# Editing a nanobody against UPF0102 protein HMPREF3127_03140

The target, UPF0102 protein HMPREF3127_03140 from Bacteroidota: MAKHLETGEWGEQMAMEYLVKIGYKIVLRNWRFKNLEVDLIVVDKDTLVFVEVKTRSGTDFGEPYEFVDRKKQRLLIRAAQAYILKTGYVGEVRFDVVAITKSPKTALNHIKDAFWDS

The starting nanobody, numbered sequentially rather than by an antibody scheme: QVQLVESGGGLVQPGGSLRLSCAASRSLSSFLIIGWYRQAPGKERESVASHLGGRYIDYADSVKGRFTISRDNAKNTVYLQMNSLKPEDTAVYYCTTVDRVSGEQSWGQGTQVTVSS

A model of the two together, with the target as the first chain:
Amino acid sequence: MAKHLETGEWGEQMAMEYLVKIGYKIVLRNWRFKNLEVDLIVVDKDTLVFVEVKTRSGTDFGEPYEFVDRKKQRLLIRAAQAYILKTGYVGEVRFDVVAITKSPKTALNHIKDAFWDS
Amino acid sequence: QVQLVESGGGLVQPGGSLRLSCAASRSLSSFLIIGWYRQAPGKERESVASHLGGRYIDYADSVKGRFTISRDNAKNTVYLQMNSLKPEDTAVYYCTTVDRVSGEQSWGQGTQVTVSS
Repeated sequence: MAKHLETGEWGEQMAMEYLVKIGYKIVLRNWRFKNLEVDLIVVDKDTLVFVEVKTRSGTDFGEPYEFVDRKKQRLLIRAAQAYILKTGYVGEVRFDVVAITKSPKTALNHIKDAFWDS
Repeated sequence: QVQLVESGGGLVQPGGSLRLSCAASRSLSSFLIIGWYRQAPGKERESVASHLGGRYIDYADSVKGRFTISRDNAKNTVYLQMNSLKPEDTAVYYCTTVDRVSGEQSWGQGTQVTVSS
């Protein structure tokens, strides 16, 4: 059934399964508001976590795939504020990156608190 | 419940600078969001700069590179340094906070910034 998922859809599914396995709760997938998007919104205990999923299907040369550029970081922070104001969320917030390489072997790297130097 | 007092507004020529201050009646660590909004005559209030969680900063595209938000936790004060001011920056500037525990949003009374030749 999931045999031919697009690479991005496959990556989001893998990220969700991993996050659930380590005890996070999924709140929303593909949250959108105006021009803002968040791949996954989850809860880690008392912390609301905004997750960017990066998926790479090959071993091509290129930029480090865990990197989220400044423009995307800014948009994610803006999206988080919109979500908080819209929902009335109270508590701590965090930004994580889940980077997944599909081939030659599936590899997953979870970077907690990825935007800590902003 | 929280008191927010803005200061530092005024009249300035294009290209000039102003520094706005917002003194809060409580520790800045009690807020999930601390920000600056502005409202020009006949326009809706818009976000200018904000801190989320005390760590993450966002700027409106129209002010990026010209405005800098900062904070002094010891003085419970948030600043907005505004450089290279343009007539389009003319507005009432408001400090706002979102309480970390209650989620209540609070606003100051605003300070007028006028950029005119």

All structures and binding effects here were predicted by computation, not measured.

## 1. Leu52→Ser/Asp58→Tyr

When Leu52→Ser/Asp58→Tyr was introduced into the starting design, our first baseline, the predicted verdict was severe impairment. In CDR2, Leu52 had packed against the target's Ile77, Gln81, Val93 and Phe95, while Asp58 formed a salt bridge with target Arg78. The mutant could not be placed reliably. Losing either hydrophobic bulk or charge might explain this, and the paired edits could not separate the two.

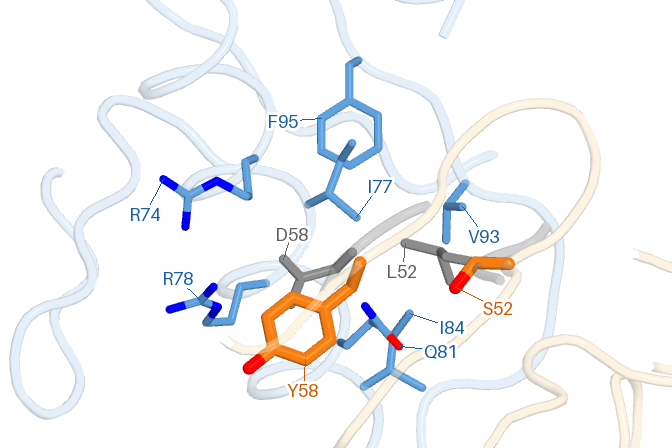
Leu52→Ser/Asp58→Tyr overlaid on the baseline pose near target Ile77, Arg78 and Phe95, with old side chains gray, new ones orange and target residues blue. These views use one predicted model apiece and draw its polar contacts as dashes; only those that persist from model to model count as bonds in the text.

## 2. Asp58→Lys

With Asp58→Lys, predicted binding deteriorated sharply relative to the baseline, and no dependable binding arrangement emerged. Lysine put a positive charge where aspartate had paired with the target's helical Arg78, probably turning attraction into repulsion.

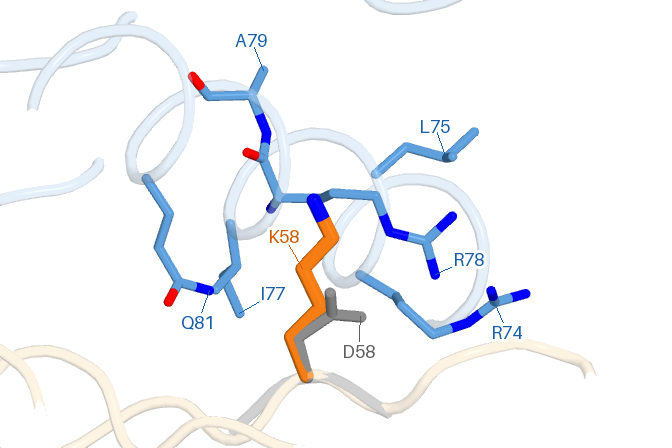
Asp58→Lys overlaid on the baseline pose near target Arg74 and Arg78.

## 3. Ile33→Ser

Ile33→Ser came out far behind the baseline in the prediction. Ile33, in CDR1, had rested against Gln81 and Ile84 on the target helix. The mutant's position was uncertain, but a small, polar serine would be expected to leave that surface poorly covered.

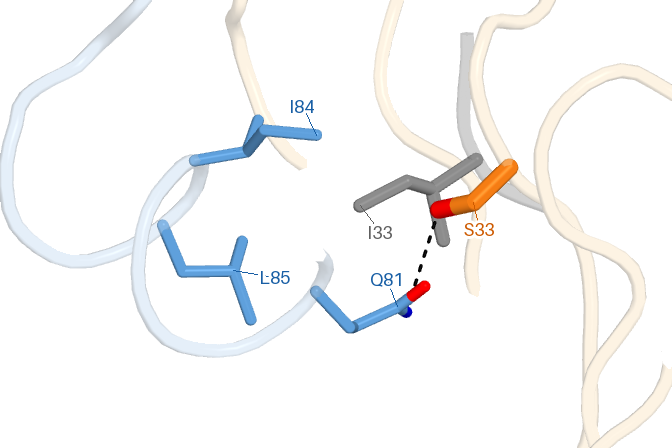
Ile33→Ser with target Gln81, Ile84 and Leu85.

## 4. Leu32→Met/Ser50→Asp

For Leu32→Met/Ser50→Asp, the computed verdict was a large loss of binding. Leu32 in CDR1 had packed on target Ile84 and Val93, and Ser50 in CDR2 had hydrogen-bonded to target Gln81. No trustworthy complex was obtained. Methionine preserves hydrophobicity, so burying a charged aspartate was the likelier problem, although neither edit was tested alone.

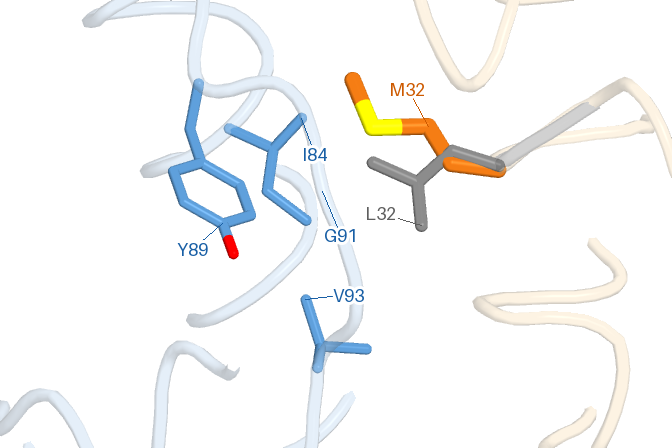
Leu32→Met overlaid on the baseline pose near target Ile84 and Val93.

## 5. Asp58→Arg

Under Asp58→Arg, modelled binding fell far below the baseline, and the nanobody found no convincing placement. As with lysine, the edit replaced the acidic partner of target Arg78 with a like charge. That both basic residues behaved alike suggested charge mattered more than shape.

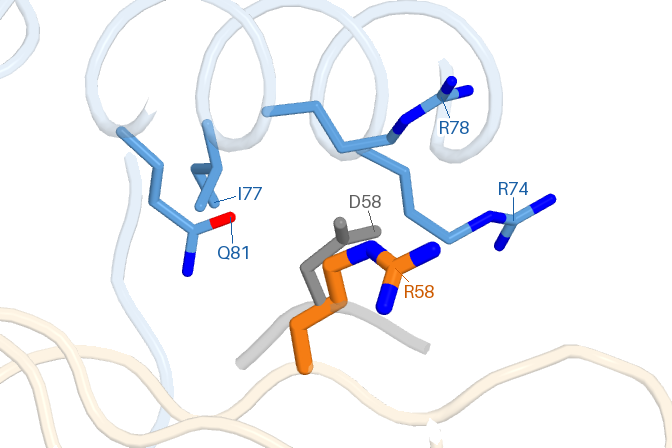
Asp58→Arg with target Arg74, Ile77 and Arg78.

## 6. Ile33→Pro

Ile33→Pro was predicted to finish well behind the baseline. The model was too uncertain to show what replaced isoleucine's packing on target Gln81 and Ile84. Proline has less reach and also constrains the backbone. Together with serine, it suggested that this position needed a substantial hydrophobic side chain.

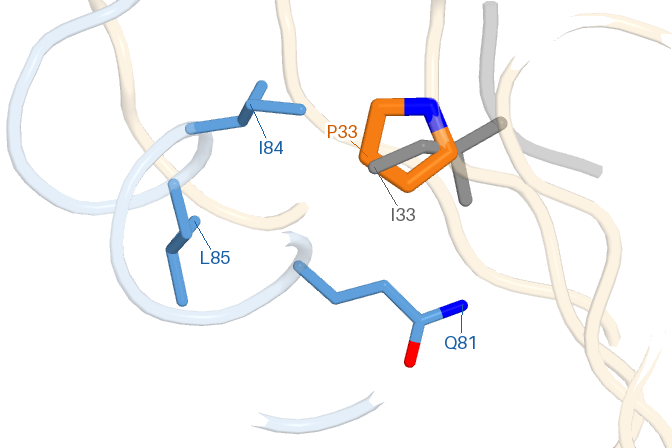
Ile33→Pro with target Gln81, Ile84 and Leu85.

## 7. Leu32→Thr

When Leu32→Thr was introduced, the predicted verdict was essentially no change, and the baseline was kept. Leucine's packing on target Ile84 and Val93 gave way to glancing contact with target Ile84 and Gly91. That packing was apparently dispensable, a reminder that a visible contact need not contribute much.

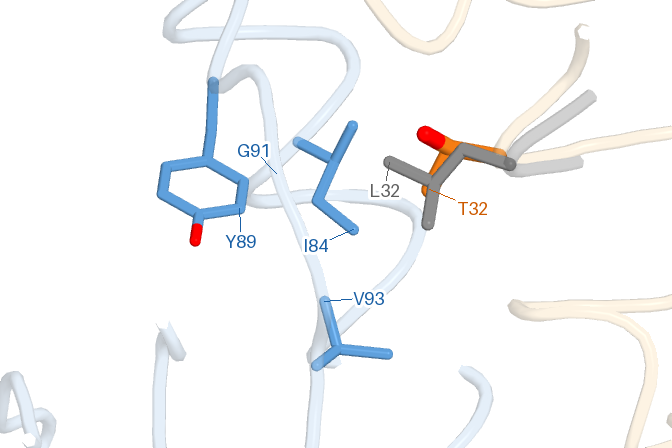
Leu32→Thr with target Ile84, Gly91 and Val93.

## 8. Tyr56→Phe

With Tyr56→Phe, predicted binding improved, and this mutant became the baseline. In CDR2, tyrosine had packed on target Ile77, Phe95 and Phe115 and hydrogen-bonded to target Asp113. Phenylalanine kept Ile77 and Phe95 and met target Asp117, while the nanobody's Arg55 lost its packing on target Trp116.

Removing the hydroxyl sacrificed the hydrogen bond, but may have let the ring settle better on a largely nonpolar patch. A polar group must give up water on binding, and a hydrogen bond does not always repay that cost.

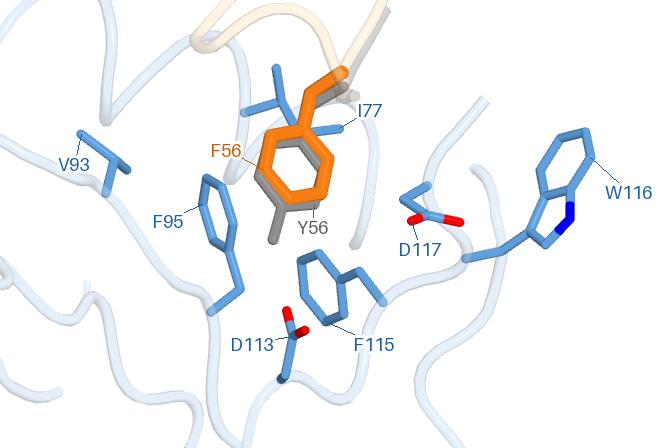
Tyr56→Phe with target Ile77, Phe95, Asp113, Phe115 and Asp117.

## 9. Gly103→Phe

Gly103→Phe came out far behind the baseline in the calculation. This CDR3 glycine had only grazed Gly88 and Val90 in a target loop, and the mutant lacked a reliable pose. Such light contacts did not explain the loss, though the ring may have been too bulky or the loop may have needed glycine's flexibility.

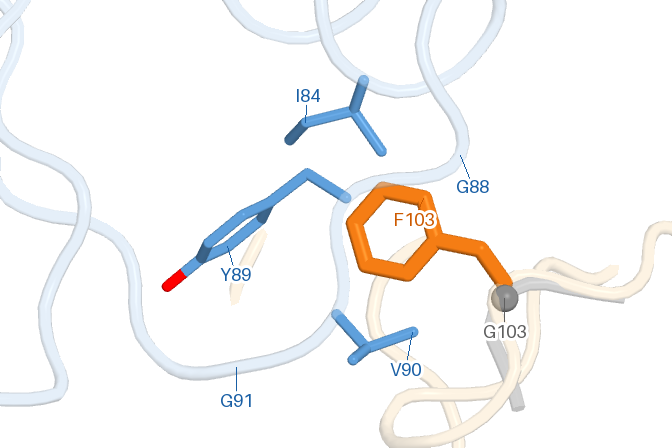
Gly103→Phe overlaid on the baseline pose near target Gly88, Tyr89 and Val90.

## 10. Ile57→Thr/Tyr59→Glu

For Ile57→Thr/Tyr59→Glu, the computed verdict was improvement, and both CDR2 edits joined the baseline. Ile57 had brushed target Ile77, and threonine also lightly touched target Arg74 and Ser118. Position 59 kept its backbone hydrogen bond to target Arg78. Elsewhere in the nanobody, Leu52 gained packing on target Ile77, and framework Asp61 lost its salt bridge to target Arg74.

An extra acid plausibly suited this arginine-rich stretch of helix, but this mutant alone could not assign the gain to either edit.

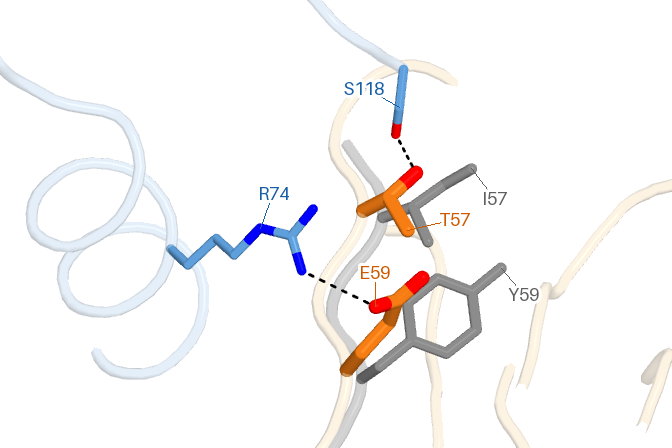
Ile57→Thr/Tyr59→Glu with target Arg74 and Ser118.

## 11. Asp99→Asn

After Asp99→Asn, modelled binding persisted about unchanged, so the edit was not adopted. Both side chains at this CDR3 position merely skimmed target Val90. With no charged partner on the target, the aspartate's charge seemed to matter little.

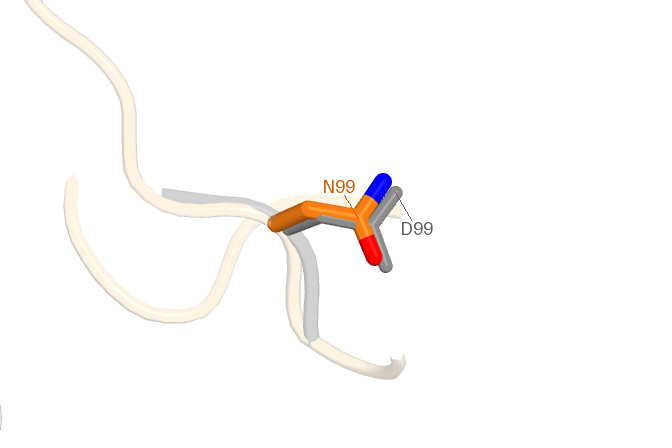
Asp99→Asn, with no target residue near enough to draw.

## 12. Gly54→Tyr

Gly54→Tyr was predicted to land behind the baseline. The CDR2 glycine had made no lasting target contact, whereas tyrosine brushed target Ser118. The nanobody's Arg55 regained packing on target Trp116, and both Arg55 and Thr57 formed backbone hydrogen bonds with target Asp117. These added contacts did not account for the decline. Perhaps replacing glycine strained the turn.

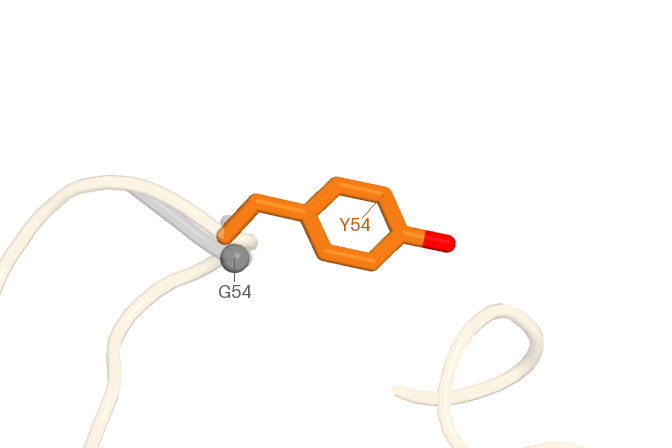
Gly54→Tyr, with no target residue close enough to show.

## 13. Gly53→Ala

When Gly53→Ala was introduced, the predicted verdict was improvement, making this the new baseline. Glycine had formed no steady contact from this CDR2 position. Alanine lightly touched Val93 on a target strand, and the nanobody's Phe56 now packed on that valine too. The methyl group may have filled a small gap or steadied the loop.

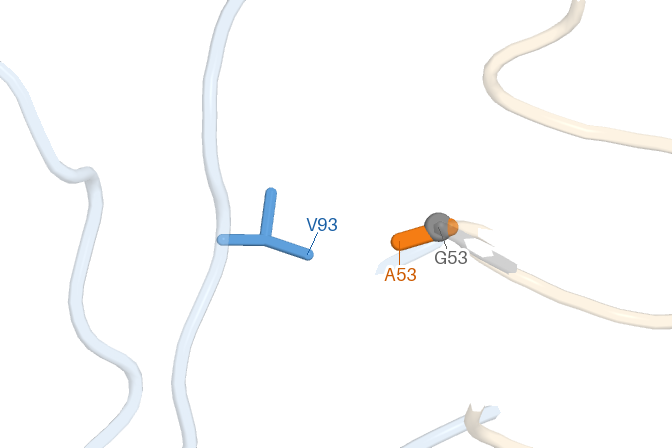
Gly53→Ala with target Val93.

## 14. Val101→Tyr

With Val101→Tyr, computed binding stayed about where it was, and valine was retained. Either residue made only marginal contact from CDR3 to target Val90, so the larger ring apparently found nothing useful to cover. The nanobody's Phe56 lost its packing on target Val93 without evident cost.

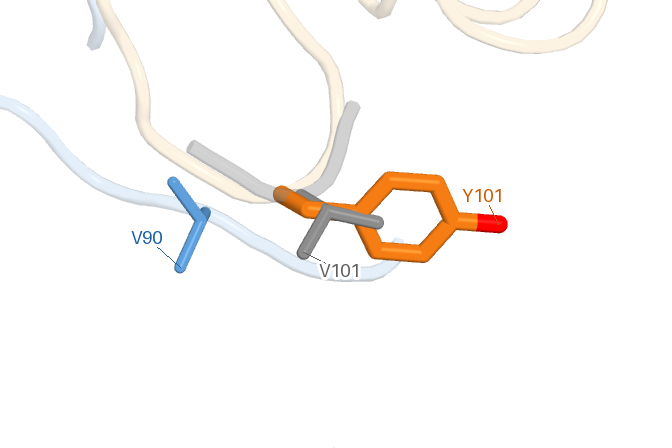
Val101→Tyr with target Val90.

## 15. Ala53→Phe

Ala53→Phe came out far behind the baseline in the prediction. Where alanine had just reached target Val93, phenylalanine packed on target Ala80, Gln81, Ile84, Val93 and Phe95. However, the nanobody's Leu52 lost target Val93 and Phe95, and its Phe56 exchanged target Val93 for Trp116. The ring seemed to displace neighbors that already fitted well, suggesting there was room for a methyl but not for a benzyl group.

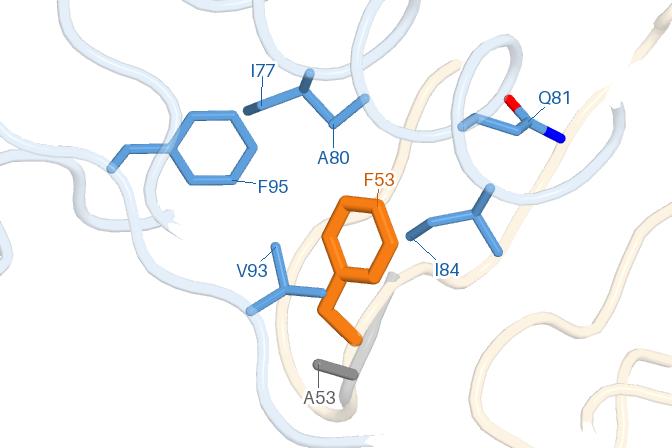
Ala53→Phe with target Ala80, Gln81, Ile84, Val93 and Phe95.

## 16. Asp58→Gln/Glu59→Arg

For Asp58→Gln/Glu59→Arg, the modelled verdict was severe impairment. In the baseline, Asp58 had formed a salt bridge with target Arg78, and Glu59 with target Arg74. Both bridges vanished, although Gln58 still packed on Arg78 and Arg59 kept the backbone hydrogen bond to it. The nanobody's Leu52 also lost target Gln81, Val93 and Phe95. The acidic pair may therefore have helped hold the hydrophobic part of CDR2 in place.

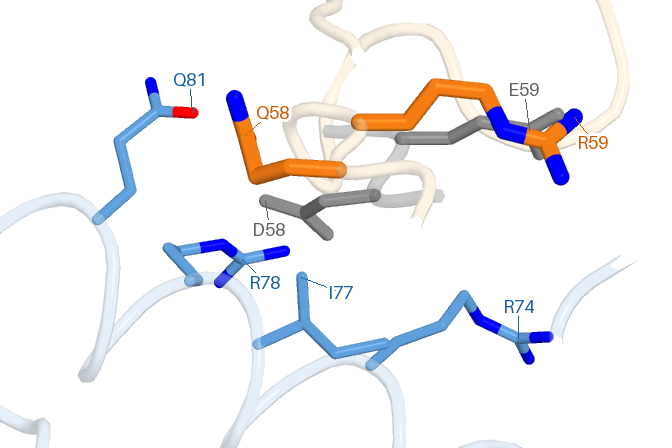
Asp58→Gln/Glu59→Arg with target Arg74, Ile77, Arg78 and Gln81.

## 17. Glu59→Tyr

Under Glu59→Tyr, predicted binding deteriorated relative to the baseline. Restoring tyrosine preserved the backbone hydrogen bond to target Arg78 but removed the salt bridge to target Arg74, and the nanobody's Phe56 lost target Val93. Because Thr57 stayed in place, this mutant isolated position 59 and supported a contribution from the glutamate itself.

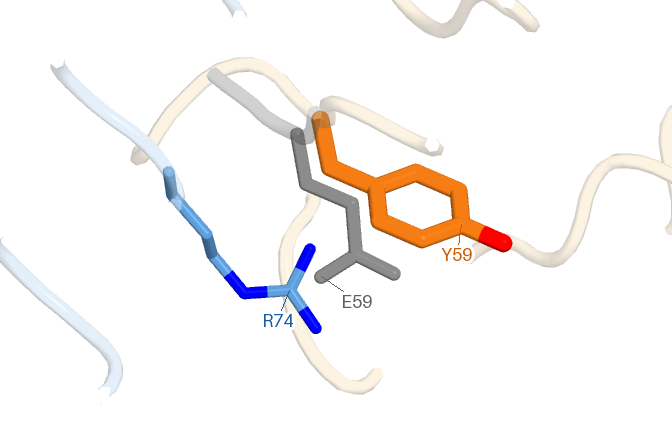
Glu59→Tyr with target Arg74.

## The final design

The best design came from mutant 13 and carried Gly53→Ala/Tyr56→Phe/Ile57→Thr/Tyr59→Glu, all in CDR2. It was predicted to bind far better than the start, with a confidently modelled interface.

Its sequence: QVQLVESGGGLVQPGGSLRLSCAASRSLSSFLIIGWYRQAPGKERESVASHLAGRFTDEADSVKGRFTISRDNAKNTVYLQMNSLKPEDTAVYYCTTVDRVSGEQSWGQGTQVTVSS

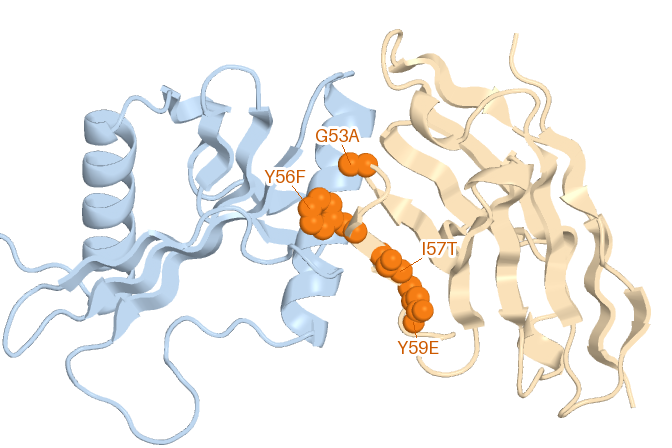
The whole final complex, with the target pale blue, the nanobody pale orange and side chains differing from the start as orange spheres.

## What this target wants

The predictions favored an interface carried mainly by CDR2, with snug hydrophobic packing beside acidic side chains. The nanobody's Leu52 and Phe56 covered the target patch formed by Ile77, Val93 and Phe95, helped by a small alanine at 53. In CDR1, Ile33 supplied hydrophobic bulk against target Gln81, Ile84 and Leu85. The target's Arg78 and Arg74 called for acids, provided by Asp58 and Glu59.

The final model also paired the nanobody's Ser50 with target Gln81, Arg55 with target Asp113, Asp61 with target Arg78, and Arg100 with target Glu92, though none of these residues was edited alone. Binder positions 32, 99 and 101 tolerated the single edits tried.

The predictions argued against positive charge at binder position 58, losing the acid at 59, serine or proline at 33, and aromatic rings at 53, 54 or 103. They favored preserving the fit of CDR2 over simply adding contacts.